# Design review: a nanobody against a DUF1565 domain-containing protein

The binder covers a mixed patch of the target: short strands edged by polar loops, with a greasy spot near one end, acidic side chains beside it, and a basic stretch at the far side. The target is a DUF1565 domain-containing protein from an unclassified Methanothermobacter, and the chain used here may be only one domain of it. The binder is a nanobody of 125 residues. All structures here are computed models, and every verdict on binding comes from a predicted score for the interface, not from an experiment.

Target sequence: MDIYVNATGGDDNNDGLSWAAAKATIKNATGSAADNDVIWLADGEYTGPDNRNVNIDKKLTITGQSKRVPS

Starting nanobody sequence: QVQLVETGGGLVQTGGSLRLSCKASGRTFIIFDMGWFRQAPGKERDFVAKIRWHDGSTTYADSVKGRFTISRDNASNMVYLLMNNLKPEDTAVYYCAANLLERLPDGSYRMSDYWGQGTQVTVSS

Modelled complex:
């Protein structure tokens, strides 16, 4: 399953299943995830308690939006 | 903080070859992709090649396909660009770029694109 996180525009009350409904924190996204899920991070600054020193005790793939490649 | 440093640029004759290197170094970070862009004088920065870090899959600009090869060394956080059959239109400053997640000293994270300062490649007629 793909879970989307956007520090600037997200909301942890969202389901995280699309960029339009992205979560706001890495902790919330990893808490909702199961093993082998993919966490997508938008570019941004991930700050505050739920974006600091997040422990991940699951087998997750964390990846970013690659914005450098022209479409 | 993470830094990208390019090496290997220089002057070469048409038909020649060069190999560029770029190292990502710094505190704790995870690379998602790395690649190369180039900028000729008076022109916009153009995509050249990228490599996805976890599976090694590659993407090339049409103008360099078959001539340039991107590769990586995961253990050293290095990316390479082997440039064969160089042409005068390949003359540019070549920039290394990476999309990566950096863990900052305060424990927060930054997900961003990072850029090197560039290395000059000049292909003479």
């Amino acid at each position: 399953m793909d879970i989307y996180v956007n520090a600037t525009g997200g909301d942890d009350n969202n389901d995280g299943l699309s960029w339009a409904a992205a979560k706001a924190t890495i902790k919330n996204a990893t808490g909702s995830a199961a093993d082998n899920d993919v966490i997508w991070l938008a570019d941004g600054e991930y700050t505050g308690p739920d974006n600091r020193n997040v422990n991940i005790d699951k087998k997750l793939t964390i990846t970013g939006q690659s914005k450098r490649v022209p479409s | 903080q993470v830094q990208l440093v390019e090496t290997g640029g220089g002057l070469v004759q048409t038909g020649g070859s060069l190999r560029l290197s770029c190292k990502a170094s710094g505190r704790t970070f995870i690379i998602f992709d790395m690649g190369w862009f180039r900028q000729a004088p008076g022109k916009e920065r153009d995509f050249v090649a990228k490599i996805r870090w976890h599976d090694g899959s590659t993407t090339y600009a049409d103008s360099v396909k078959g001539r340039f090869t991107i590769s990586r060394d995961n253990a050293s956080n290095m990316v390479y660009l082997l440039m064969n059959n160089l042409k005068p239109e390949d003359t540019a400053v070549y920039y290394c770029a990476a999309n990566l997640l950096e863990r900052l000293p305060d424990g927060s994270y930054r997900m961003s694109d990072y850029w090197g300062q560039g290395t000059q490649v000049t292909v003479s007629s």

Residues are numbered sequentially along each chain. On the target, Leu41 supplies the greasy spot, Asp43 and Glu45 the acidic side, Asn51 to Val54 a polar loop, and Ser66 to Pro70 the basic stretch. In the starting model, the binder's long CDR3 covered the first three, while CDR1, CDR2 and part of the framework faced the last, along with the nearby strand residues Ile62 and Thr63. The starting design was the first baseline. Each step tried one replacement on the current baseline, and only a replacement predicted to bind better was carried forward.

1. Consider Gly107 to Asp, in CDR3. Relative to the baseline, the predicted affinity of this binder for the target was lowered. Gly107 had made a backbone-to-backbone hydrogen bond with target Asn53. With Asp there, the modelling gave no placement of the binder that could be trusted, so the fate of that bond is unknown. Glycine has no side chain, and one likely reason is that the added bulk and charge were poorly tolerated. The baseline stayed as it was.

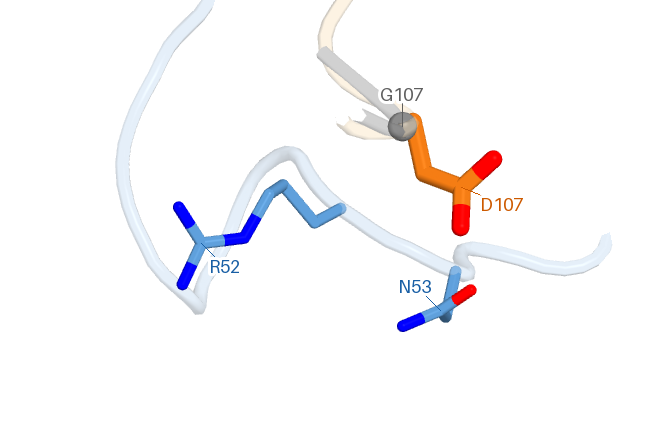
Gly107 to Asp, shown with target residues Arg52 and Asn53; the old side chain is gray, the new one orange and the target blue. The close-ups each come from a single predicted structure, whose polar contacts are dashed; the text follows the consensus of the predictions, so the two can differ.

2. For the Met111 to Tyr variant, binding to the target was predicted to deteriorate. Met111, in CDR3, had been one of the busiest residues in the interface, lying against target Leu41, Ala42, Asp43, Tyr46 and Gly64, with a backbone-to-backbone hydrogen bond to Gly44. The model of the Tyr variant was too uncertain to show which of these survived. Methionine is slender and flexible, so a rigid aromatic ring may have fitted this crowded spot less well. The replacement was dropped.

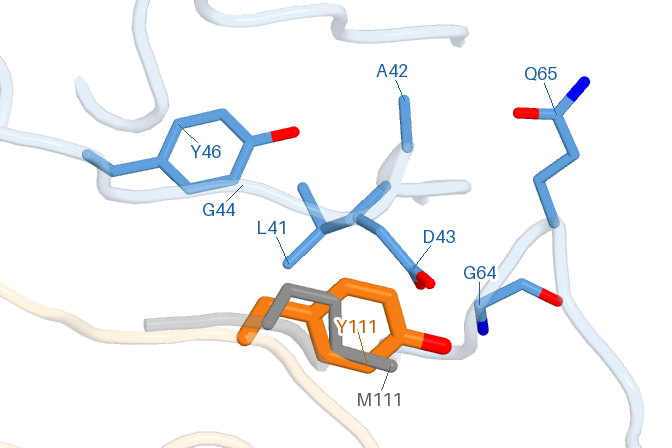
Met111 to Tyr, with target residues Leu41, Asp43, Gly44, Tyr46 and Gly64 among those drawn.

3. As a result of Asp106 to Glu, predicted affinity toward the target was lost. Asp106 sits in CDR3 and had bonded to target Arg52 through its backbone, not its side chain. The replacement kept the negative charge and added only length, yet no reliable binding position emerged. Since charge was unchanged, the extra length is the likelier culprit, perhaps by disturbing the loop, though the contacts cannot confirm it. The baseline was kept.

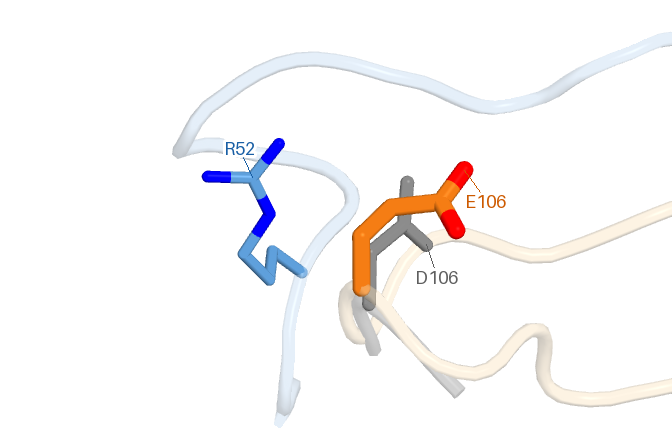
Asp106 to Glu, drawn with target residue Arg52.

4. Introduce Leu104 to Ile, and what the prediction gave was a decline in binding. Leu104, also in CDR3, had only grazed target Glu45, so little direct contact was at stake. The two side chains are equally greasy and equal in size, differing only in where they branch. The variant's pose could not be relied on, and the contacts offer no explanation for the loss. The Leu stayed.

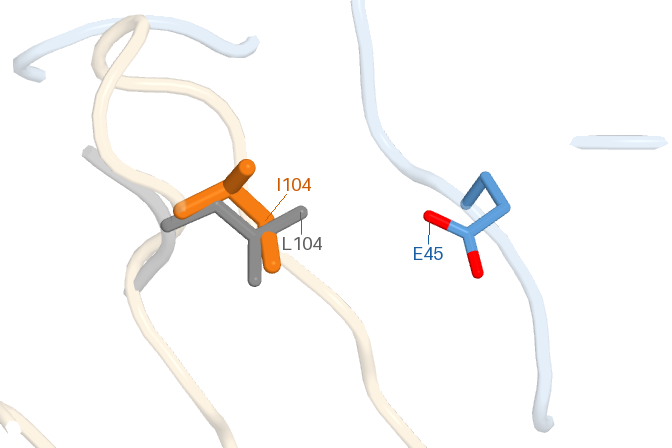
Leu104 to Ile, drawn with target residue Glu45.

5. Consider Asp33 to Gln, in CDR1. Relative to the baseline, this binder's modelled affinity for the target was lowered. Asp33 had hydrogen-bonded to target Ser66, at the edge of the basic stretch. Gln can also form hydrogen bonds, but it is longer and carries no charge. The model did not settle on a credible complex. The missing negative charge may have mattered, with target Lys67 and Arg68 so near. Asp33 remained in the baseline.

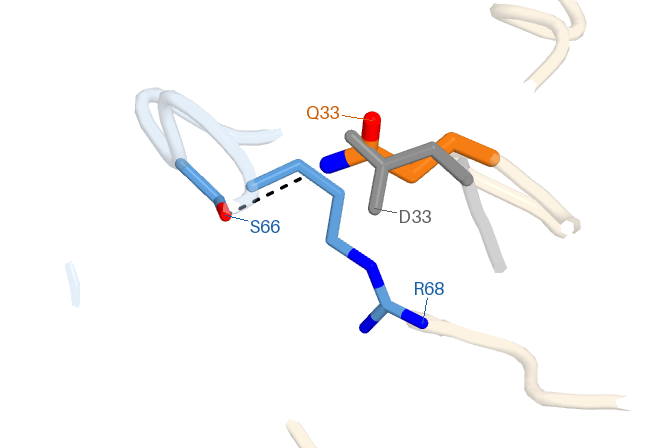
Asp33 to Gln, drawn with target residues Ser66 and Arg68.

6. For the Tyr109 to Phe variant, binding to the target was expected to deteriorate. Tyr109, in CDR3, had lain against target Ile26 and Asn51, bonded backbone to backbone with Tyr46, and used its side chain to hydrogen-bond to the backbone of Val54. Phe keeps the ring but lacks the hydroxyl, so it cannot make that last bond. This is a plausible reason for the loss, although the variant's uncertain model does not show what else changed. The Tyr was retained.

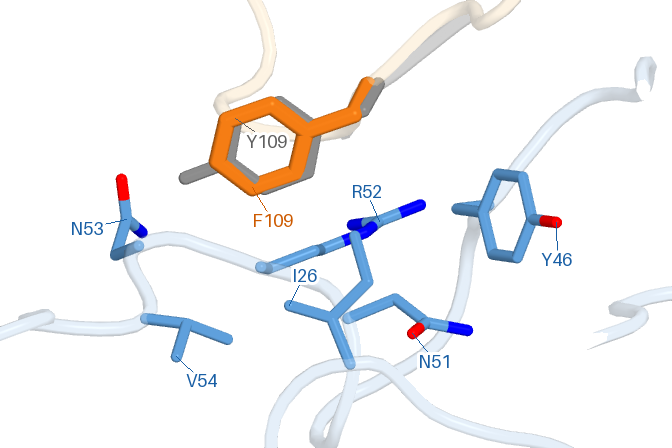
Tyr109 to Phe, with target residues Ile26, Tyr46, Asn51 and Val54 among those drawn.

7. As a result of Arg110 to Lys, predicted affinity toward the target was lost. Arg110, in CDR3, had rested against target Glu45 and formed a salt bridge with it. Lys carries the same positive charge, so charge alone does not account for the result. Arg has a broader charged group that can both pair with an acid and cover it, and that may be what the site needed. No dependable pose was found for the Lys version, and the baseline did not change.

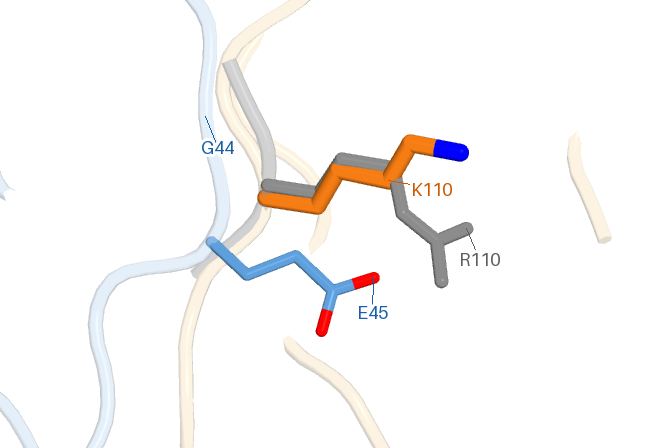
Arg110 to Lys, drawn with target residues Gly44 and Glu45.

8. Introduce Arg103 to Ile, and what the prediction gave was no real shift in binding. Arg103, in CDR3, had hydrogen-bonded to target Asn53. Ile cannot make such a bond with its side chain, and in the model it held no lasting contact with the target. Elsewhere, the binder's Tyr109 came to lie against target Tyr46. That gain may have offset the lost bond, or the bond may have counted for little. With no predicted advantage, the replacement was not carried forward, and Arg103 stayed.

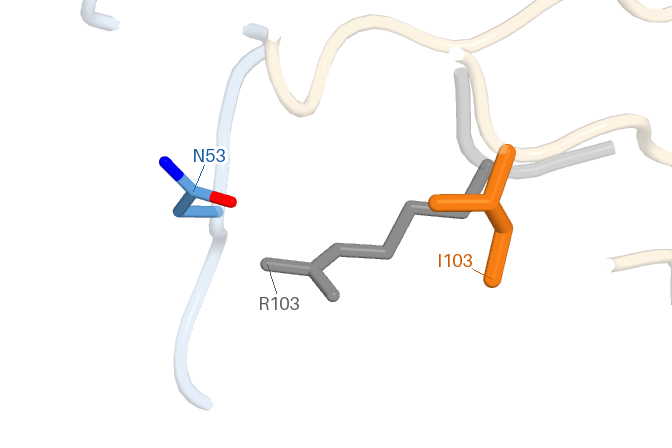
Arg103 to Ile, drawn with target residue Asn53.

9. Consider Asn99 to Thr, near the start of CDR3. Relative to the baseline, the computed affinity of this binder for the target was lowered. Asn99 had made only slight contact with target Asp43, Gly64, Gln65 and Ser66. Thr is smaller and still polar, but it lacks the amide group of Asn. Its model was not firm enough to reveal new contacts, and such light touches do not readily explain the drop. The Asn was kept.

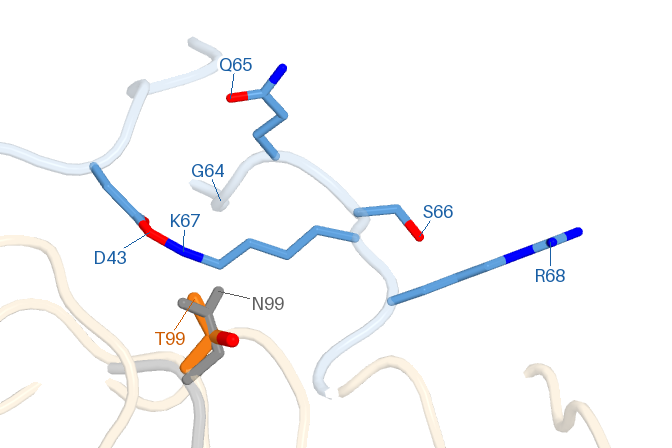
Asn99 to Thr, with target residues Asp43, Gly64, Gln65 and Ser66 among those drawn.

10. For the Ser108 to Arg variant, binding to the target was predicted to deteriorate. Ser108 sits in CDR3, where its small side chain had lain against target Thr47. Arg brought length and a positive charge close to target Arg52, which is also positive, so repulsion may have contributed. Target Glu45 is in the neighbourhood too, but any attraction to it did not rescue the prediction. The interface could not be modelled with confidence, and Ser108 remained.

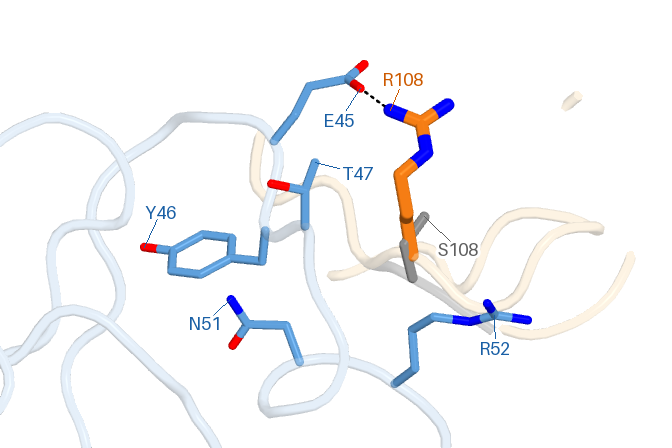
Ser108 to Arg, with target residues Glu45, Thr47 and Arg52 among those drawn.

11. As a result of Gly107 to His, predicted affinity toward the target was lost. This was the same CDR3 position as in step 1, where Gly107 bonded backbone to backbone with target Asn53. His differs from Asp in charge and shape, yet it also failed to give a trustworthy complex. What the two replacements share is a side chain where there had been none, so bulk is the simplest common explanation. The Gly stayed in place.

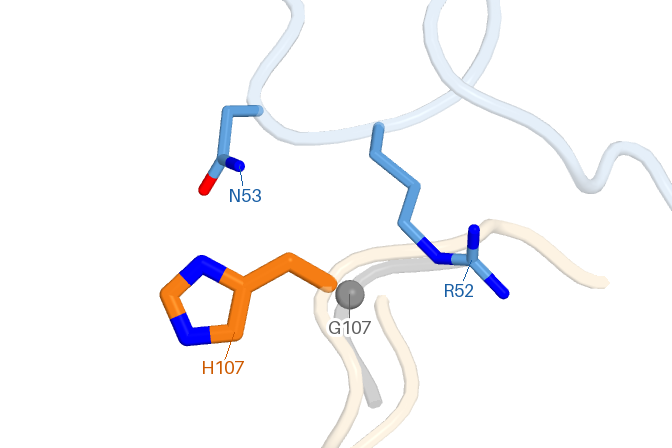
Gly107 to His, drawn with target residues Arg52 and Asn53.

12. Introduce Tyr109 to Gln, and what the prediction gave was a decline in binding. Tyr109 still had the contacts described in step 6: Ile26 and Asn51 against its side chain, a backbone pairing with Tyr46, and a side-chain hydrogen bond to the backbone of Val54. Gln is polar but has no aromatic ring, whereas Phe had the ring but no polar group. Neither gave a pose worth trusting, which suggests that both features of Tyr were useful. The baseline held.

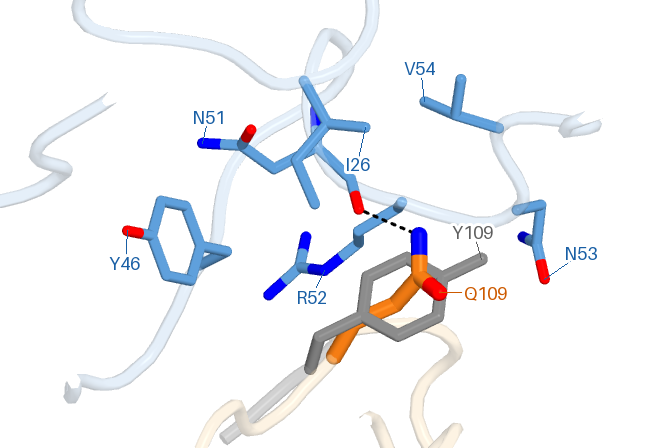
Tyr109 to Gln, with target residues Ile26, Tyr46, Asn51 and Val54 among those drawn.

13. Consider Phe32 to Leu, in CDR1. Relative to the baseline, the modelled affinity of this binder for the target was lowered. Phe32 had lain against target Ile62, Thr63 and Gly64. Leu is also greasy, but smaller and without a ring, so it may have covered these residues less fully. The prediction did not yield a clear position for the variant, so that remains a guess. Phe32 was retained.

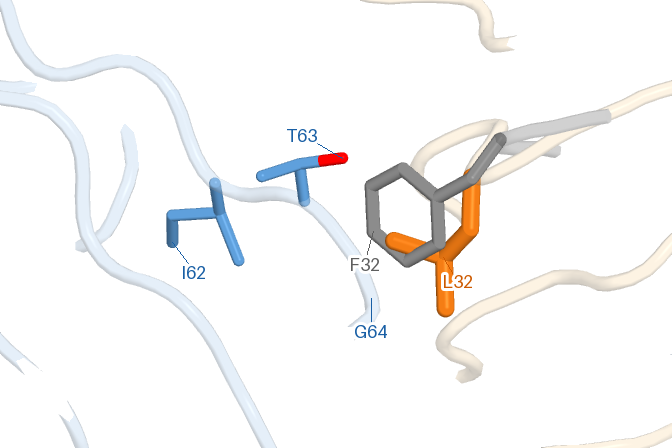
Phe32 to Leu, drawn with target residues Ile62, Thr63 and Gly64.

14. For the Ser108 to Tyr variant, binding to the target was predicted to improve. Ser108 had touched only target Thr47. Tyr at this CDR3 position reached Thr47, Gly48 and Arg52. A large, uncharged aromatic side chain could cover more of the loop than Ser, and without the like charge that Arg had brought in step 10. The wider contact is the likely source of the gain. Tyr108 was carried forward, and the design containing it became the new baseline.

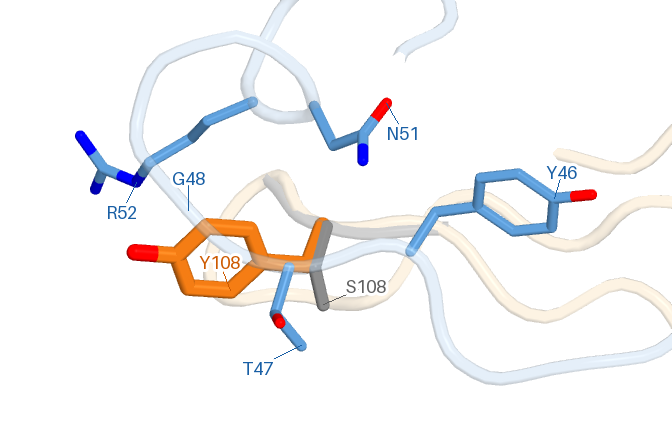
Ser108 to Tyr, with target residues Thr47, Gly48 and Arg52 among those drawn.

15. As a result of Arg103 to Tyr, now made alongside Tyr108, predicted affinity toward the target was lost. Arg103 had kept its hydrogen bond to target Asn53. Ile had been tolerated here in step 8, so losing Arg does not by itself explain the result. Tyr is bulkier than Ile, and its ring may have been hard to fit in this part of CDR3, but no solid model was available to check. The baseline retained Arg103.

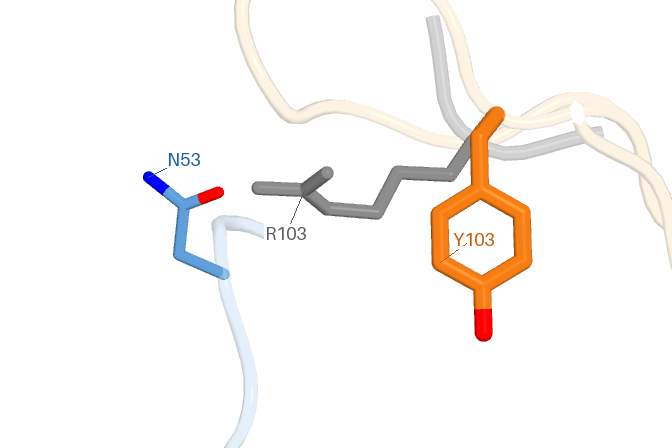
Arg103 to Tyr, drawn with target residue Asn53.

16. Introduce Leu101 to Trp, and what the prediction gave was a steep decline in binding, far below the baseline. Leu101, in CDR3, had rested against target Leu41, one greasy side chain on another. Trp is also largely greasy but much bigger, so the probable problem was size, not polarity. The variant's binding position was left unresolved, so no specific clash can be named. The Leu was kept.

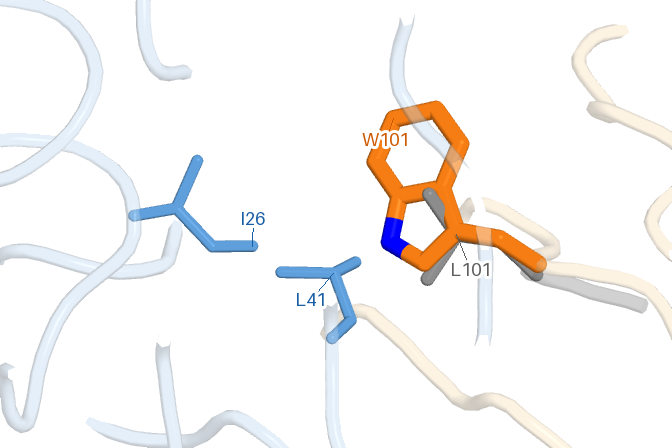
Leu101 to Trp, drawn with target residues Ile26 and Leu41.

17. Consider Phe32 to Ile, in CDR1. Relative to the baseline, the predicted affinity of this binder for the target was raised. Ile32 kept the contacts with target Thr63 and Gly64 but gave up Ile62, while the binder's His54, in CDR2, came to lie against target Thr61. Leu, equal to Ile in size and greasiness, had fared worse in step 13, though before Tyr108 was present. The contacts do not settle why the two differ. Ile32 joined Tyr108 in the baseline.

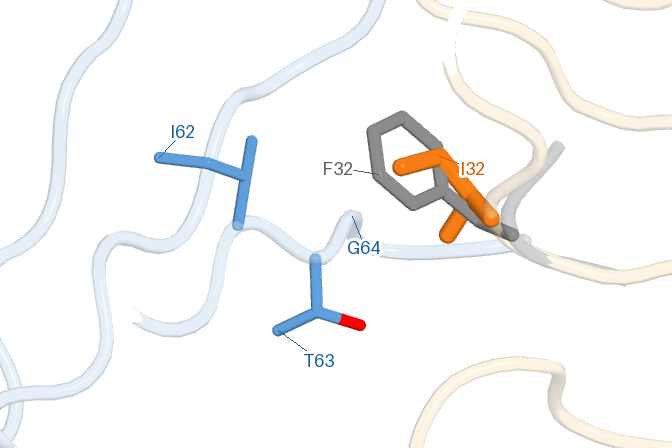
Phe32 to Ile, drawn with target residues Ile62, Thr63 and Gly64.

18. For the Asp33 to Glu variant, binding to the target was predicted to improve. In the current baseline, Asp33 had hydrogen-bonded to target Ser66 and formed a salt bridge with Arg68. Glu33 kept the Ser66 bond, lay against that residue and added a side-chain hydrogen bond to the backbone of Lys67, though the Arg68 salt bridge was gone. Nearby, the binder's Arg52 gained a bond to the backbone of target Gly64 and Phe37 met Pro70. Phe47 moved from Pro70 to Arg68, Lys50 lost Val69, and Asp113 no longer lay against Arg68. Longer reach with the negative charge retained is a reasonable explanation. Glu33 was carried forward.

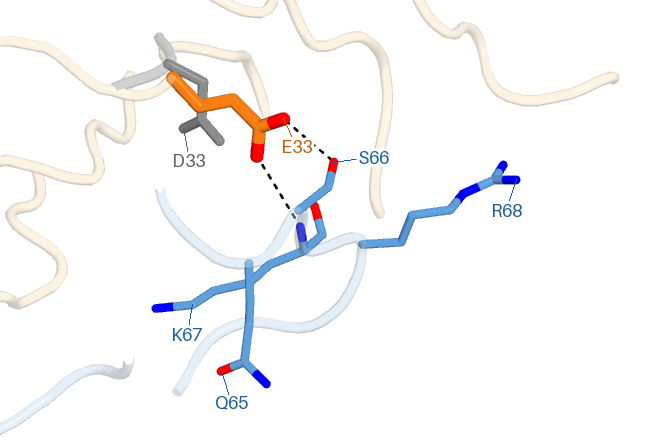
Asp33 to Glu, drawn with target residues Gln65, Ser66, Lys67 and Arg68.

The best design overall was the one from step 18, combining Ile32, Glu33 and Tyr108. It was predicted to bind far better than the starting nanobody, with a confidently modelled interface.

Final nanobody sequence: QVQLVETGGGLVQTGGSLRLSCKASGRTFIIIEMGWFRQAPGKERDFVAKIRWHDGSTTYADSVKGRFTISRDNASNMVYLLMNNLKPEDTAVYYCAANLLERLPDGYYRMSDYWGQGTQVTVSS

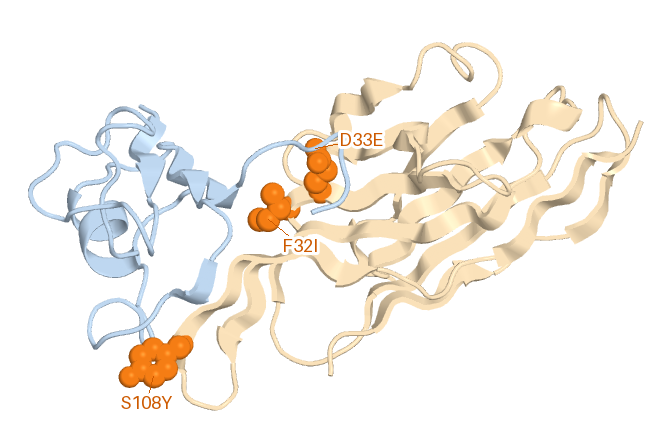
The whole final complex, with the target in pale blue, the binder in pale orange, and the replaced side chains Ile32, Glu33 and Tyr108 as orange spheres.

What this target wants from a binder, as far as the predictions go, is a close-fitting CDR3 across its strands and polar loop, plus a negatively charged CDR1 residue at its basic stretch. In CDR3, they favor Tyr at 109, where both the ring and the hydroxyl appeared useful, and Arg at 110 facing Glu45, where Lys was not an adequate substitute. They also favor Met at 111 and Leu at 101 against the greasy area around Leu41; the larger aromatics tried there did worse, and Trp at 101 did much worse. Position 108 favors a broad, uncharged aromatic such as Tyr over Ser, while Arg should be avoided.

Gly107 is best left without a side chain, since both replacements failed. Asp106, Leu104 and Asn99 are also best left alone, although their contacts do not clearly show why. Position 103 is more forgiving: Ile was about as good as Arg, but Tyr was not.

In CDR1, the predictions favor an acid at 33, with Glu ahead of Asp and uncharged Gln behind. Position 32 favors Ile, while Leu did worse than Phe. Some caution is due, because Gln33 and Leu32 were tried in the starting design, while Ile32 was tested with Tyr108 present and Glu33 with both Tyr108 and Ile32. Those backgrounds may have influenced the comparisons. Whether any of these designs binds in reality remains to be measured.